Mutating a minibinder against a fibronectin type III-like domain

The target came from a fibronectin type III-like domain-containing protein of Phocaeicola coprophilus: MASKGEVLVSCMLKNTGDVKGAEVVQLYVRDKISSVTTPVKALKGFSKVELNPGESRKVTLVLKKDDLKLWNAAMDFVLEPGDFEVFVGASVEDIRLKGNFKVE

The starting design was an 87-residue minibinder: SEEALEELAEEVEEEFEAEAEEAIEELEAAGEGGSVLWLLIIILQMSEDGRRPKLRAKMTLERRDKNGNWVEVKRKEKEVEIEEEEQ

The site was an exposed strand edge. The binder's first strand paired with it through backbone hydrogen bonds to target Glu6, Leu8, Ser10, Met12 and Lys14, while its side chains reached a hydrophobic patch around target Val86, Val88, Leu97 and Phe101. The binder's helix added salt bridges to target Lys14 and Lys58. All structures and outcomes here are model predictions, plausible but untested by experiment. Each mutant was made from the working design, the best one so far.

I24N, in the helix, scored far below the starting design. Ile24 had only grazed target Met12 and Lys14, yet the mutant could not be placed reliably. Such light contacts hardly explain this; perhaps the isoleucine supported the binder's own fold.

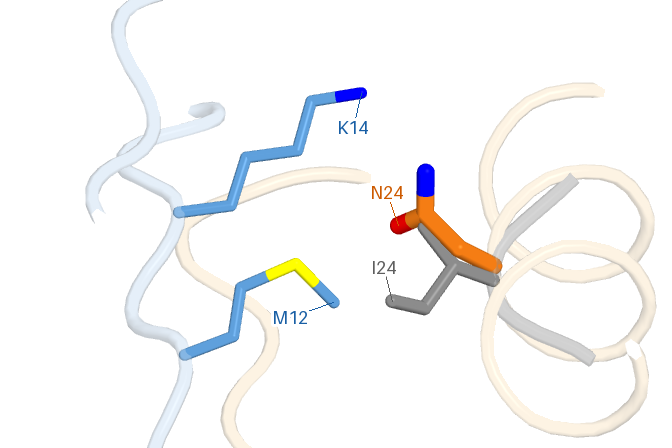
I24N overlaid on the earlier pose near target Met12 and Lys14, with the old side chain gray, the new orange and target residues blue. Throughout, dashed lines are the polar contacts of just the one model drawn; the text counts only contacts that most of the models share.

I42V, in the first strand, was computed to be unfavorable. Ile42 had paired with target Leu8 through its backbone, which valine could also do, but the binding mode became uncertain, suggesting that side-chain bulk mattered too.

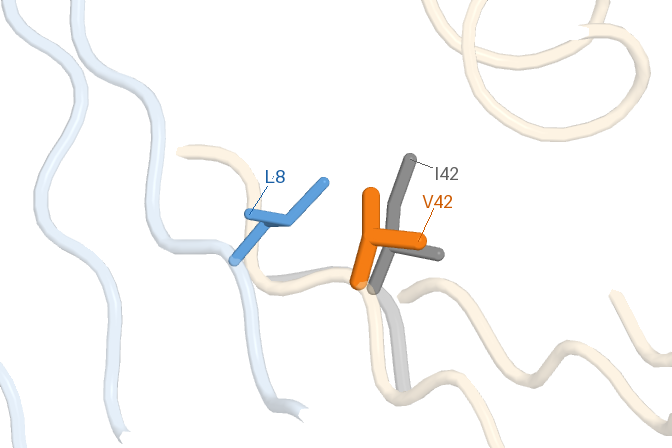
I42V beside target Leu8.

E28W, I43L and R56Y together were predicted to bind much more weakly. They replaced a helix glutamate bridged to target Lys14, a first-strand isoleucine against target Val7, Gly99 and Phe101, and a second-strand arginine bonded to the backbone of target Asn100. No dependable complex emerged, and the blame cannot be divided.

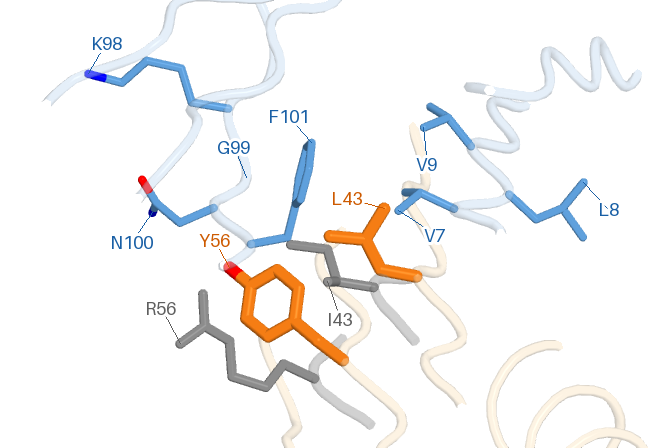
I43L and R56Y near target Val7, Gly99, Asn100 and Phe101.

The mutant carrying L40P, Q45S and S47N was far inferior by the score. Binder Leu40 and Gln45 had bonded to the target backbone at Ser10 and Lys102, while loop residue Ser47 had no lasting partner. Placement became uncertain, and proline, which lacks the amide hydrogen for strand pairing, is the natural suspect.

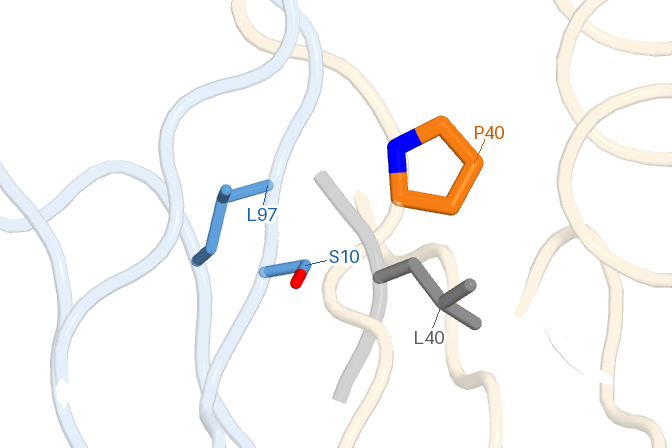
L40P with target Ser10 and Leu97.

Combining E6F, L39V and I41V scored below the working design. The helix lost a possible repulsion from target Glu6, but both strand residues covering target Val88 and Leu97 were shortened. The valines may have underfilled that patch, though the model was too uncertain to show it.

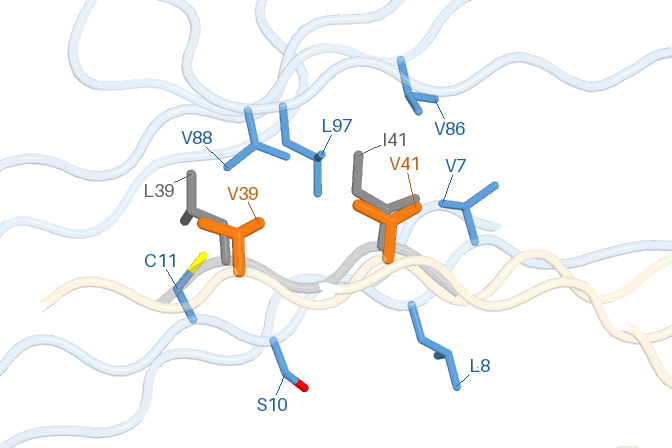
L39V and I41V facing target Cys11, Val86, Val88 and Leu97.

E13P, I24V and K58E were computed to be strongly unfavorable. Binder Glu13 had engaged target Ser10 and Lys58, Ile24 had made only glancing contact, and the binder's own Lys58 had bonded to the backbone of target Lys98. A mid-helix proline could explain why no clear complex formed, but it was not tested alone.

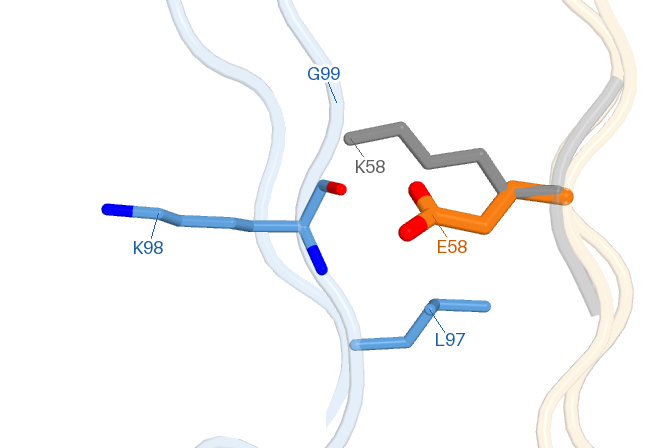
K58E overlaid on the earlier pose near target Leu97, Lys98 and Gly99.

E2N, at the start of the helix, scored level with the working design and was not kept. The glutamate had no consistent partner, and the asparagine merely brushed target Met1 and Ala2.

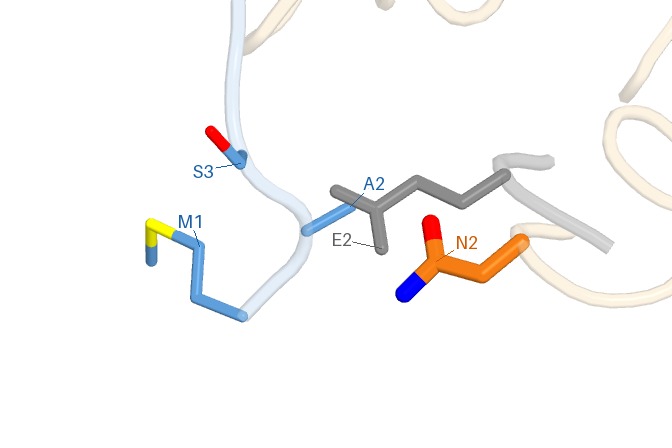
E2N near target Met1, Ala2 and Ser3.

I41M left predicted binding about the same and was also set aside. Methionine retained the strand's contacts with target Val86, Leu97 and Lys98, trading Val88 for Val7 and Val9. Binder Glu6 gained packing against target Lys4 as binder Leu40 lost it against Ser10, so the changes may have cancelled.

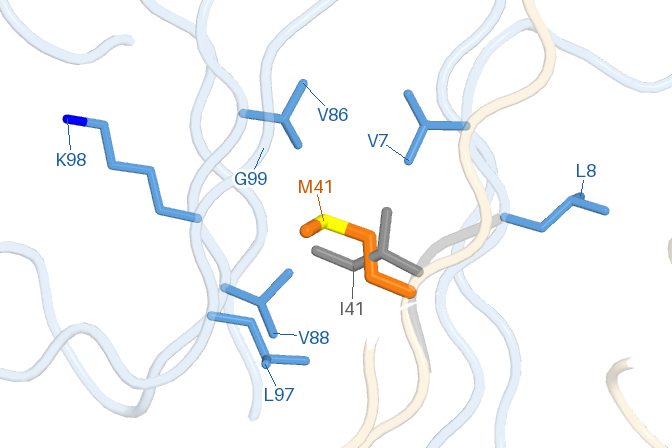
I41M among target Val7, Val86, Val88, Leu97 and Lys98.

M59F, in the second strand, was computed to be neutral and was dropped. Methionine had scarcely reached target Leu97, and phenylalanine found no regular contact.

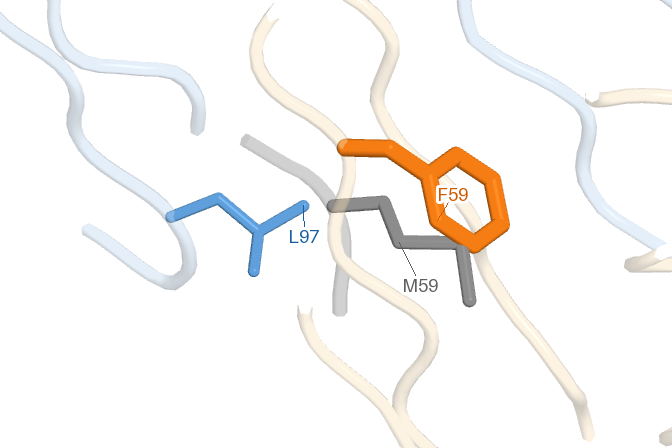
M59F near target Leu97.

With E6V the score hardly moved, so the starting design stayed. Valine removed the helix's negative charge near target Glu6 and skimmed target Ala2 and Ser3. That repulsion apparently cost little.

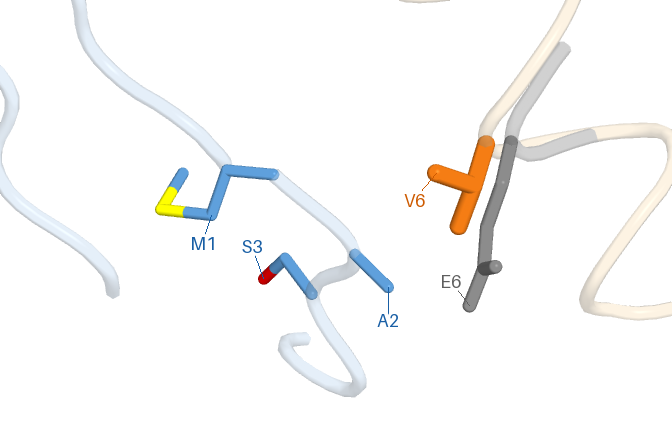
E6V beside target Met1, Ala2 and Ser3.

E13M was predicted to bind more weakly. The helix glutamate had made a hydrogen bond to target Ser10 and a salt bridge to target Lys58, whereas methionine only grazed them. This spot seems to prefer a carboxylate to a hydrophobic chain of similar length.

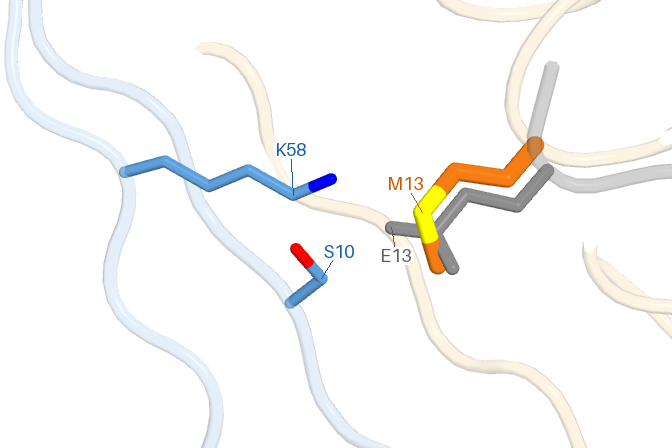
E13M with target Ser10 and Lys58.

S35L, L37M and L40A, all in the first strand, scored above the working design and were carried forward. Where serine had made little contact, Leu35 rested against target Asn15 and Gly21. Met37 kept target Leu13 and added Cys11. Ala40 gave up packing against target Ser10 but kept the backbone bond, and binder Leu44 gained contact with target Leu8. Wider hydrophobic coverage is a plausible cause, though no single mutation can take the credit.

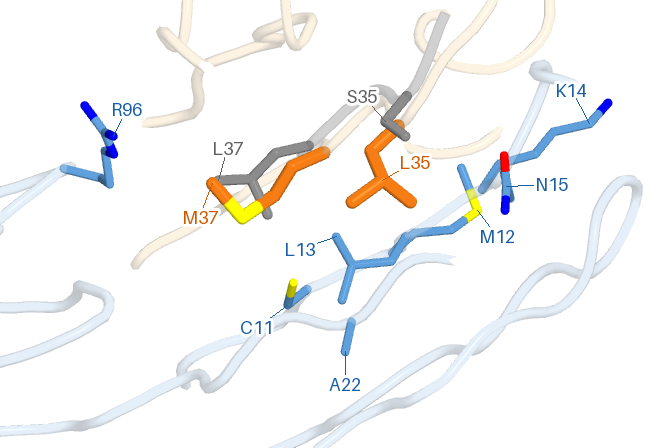
S35L and L37M along target Cys11, Leu13, Lys14 and Asn15.

On this new background, E13S, I24F and E48T were inferior by the score. Ser13 reduced the salt bridge with target Lys58 to a hydrogen bond and lost target Ser10. Phe24 lay against target Lys14 and Thr16, and loop residue Thr48 met target Lys4, shedding the charge near target Glu104. The binder shifted, and the backbone bond to target Thr16 passed from its Gly34 to Leu35. The added packing apparently did not offset the losses.

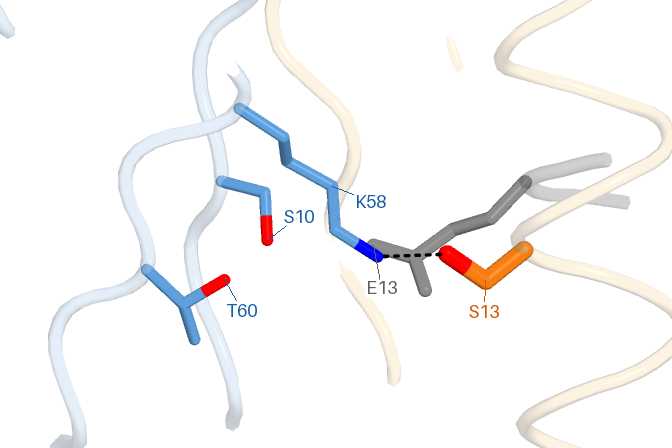
E13S near target Ser10, Lys58 and Thr60.

E13L, E32M and R56K together scored below the working design. Lys56 preserved the bond to the backbone of target Asn100, and loop residue 32 lost only a faint contact with target Thr16. Leu13 forfeited the polar links to target Ser10 and Lys58, the likeliest cause given E13M.

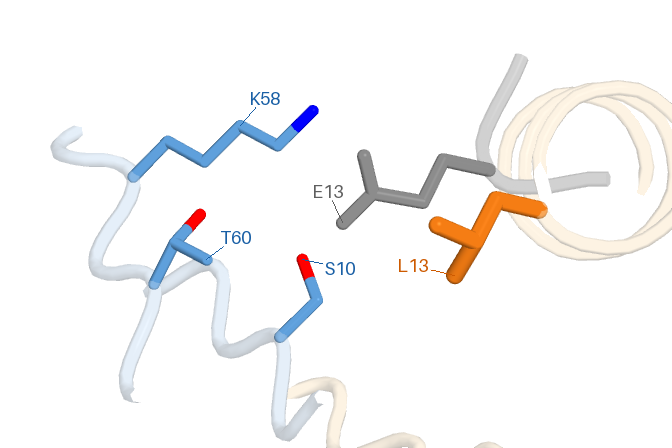
E13L near target Ser10, Lys58 and Thr60.

For L35S, I41P and R56Y, predicted binding was much weaker. The mutations removed side chains that had met target Asn15 and Gly21, the hydrophobic patch, and target Asn100, respectively, and no trustworthy placement remained. Proline may also have distorted the pairing strand.

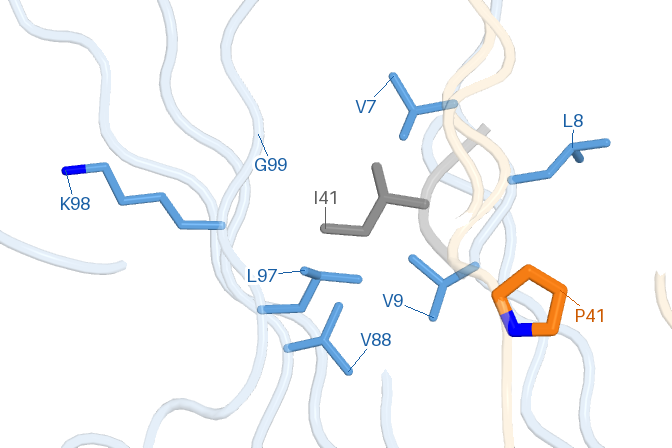
I41P overlaid on the earlier pose near target Val7, Val88, Leu97 and Lys98.

G34P, in the loop entering the first strand, was computed to be unfavorable. Proline kept glycine's hydrogen bonds to target Thr16 and added one to Gly17, while binder Glu28 gained packing against target Lys14. These contacts do not explain the result; the loop may need glycine's flexibility.

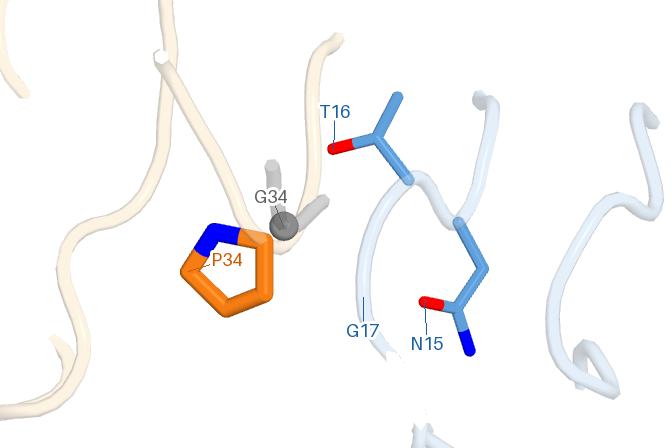
G34P beside target Asn15, Thr16 and Gly17.

I43N, late in the first strand, was predicted to bind more tightly and joined the working design. Asparagine still lay against target Val7 and Phe101 and added a hydrogen bond to the backbone of target Lys102, probably satisfying a polar group at the patch's rim. Packing also rearranged: binder Ile24, Leu35 and Met37 gained target Thr16, Leu13 and Val88, respectively, while Leu39 lost target Cys11 and Ile41 lost target Val88 and Leu97.

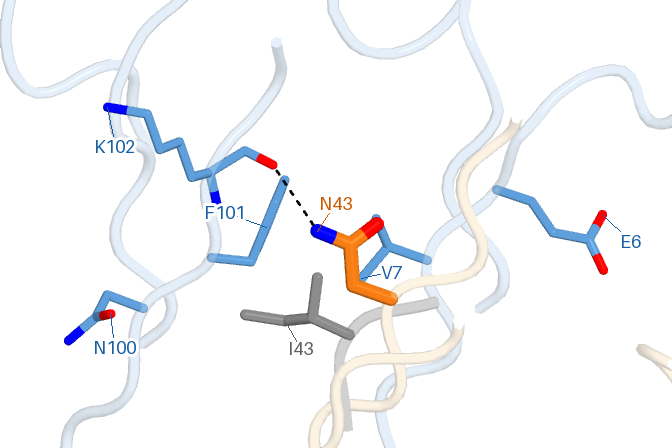
I43N with target Val7, Phe101 and Lys102.

L35I was inferior by the score. Leucine had reached target Leu13, Asn15 and Gly21, but isoleucine held only Asn15, perhaps because it branches closer to the backbone. Binder Val36 gained packing against target Lys14, and binder Ile42 lost it against Leu8.

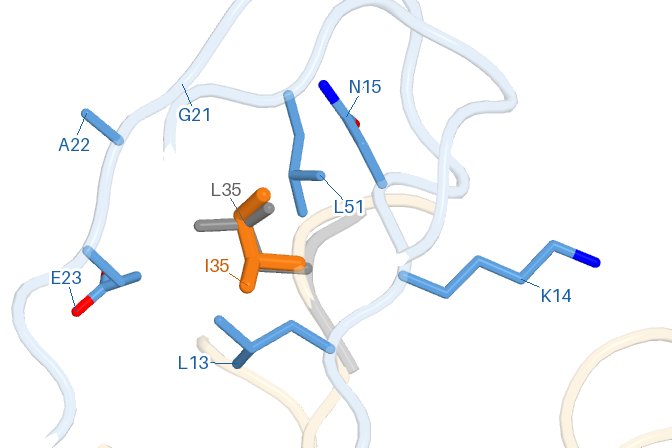
L35I among target Leu13, Asn15 and Gly21.

The best design carried S35L, L37M, L40A and I43N, scored far above the start and had a confidently predicted interface: SEEALEELAEEVEEEFEAEAEEAIEELEAAGEGGLVMWLAIINLQMSEDGRRPKLRAKMTLERRDKNGNWVEVKRKEKEVEIEEEEQ

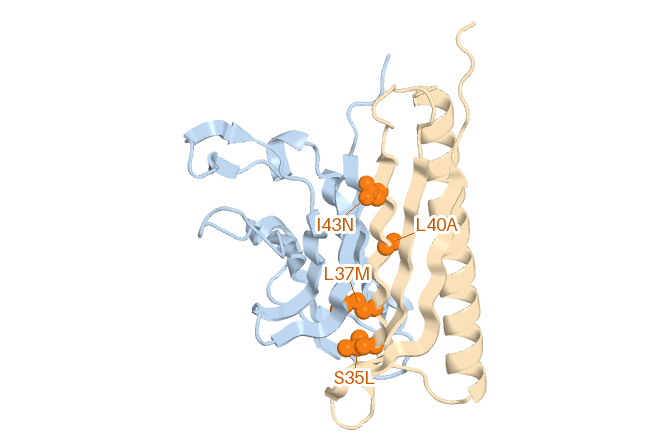
The final complex, with the target pale blue, the binder pale orange and the mutated side chains as orange spheres.

For this target, the predictions favor an unbroken binder strand whose even positions, 36 to 44, pair with the target's edge. Alanine sufficed at 40 in combination, but 42 preferred isoleucine to valine. The opposite face wants hydrophobic side chains with reach: leucine at 35, methionine at 37, leucine at 39, and isoleucine or methionine at 41. At 43, asparagine is favored, offering both packing and a hydrogen bond.

Around that strand, the predictions favor glycine at 34, isoleucine at 24 and helix glutamates facing target Lys58. Binder Glu17 held that salt bridge in the final model, although every mutant that replaced Glu13 scored lower. The things to avoid are proline in the helix, the pairing strand or its entry loop, asparagine at 24 and, probably, shorter side chains over the hydrophobic patch.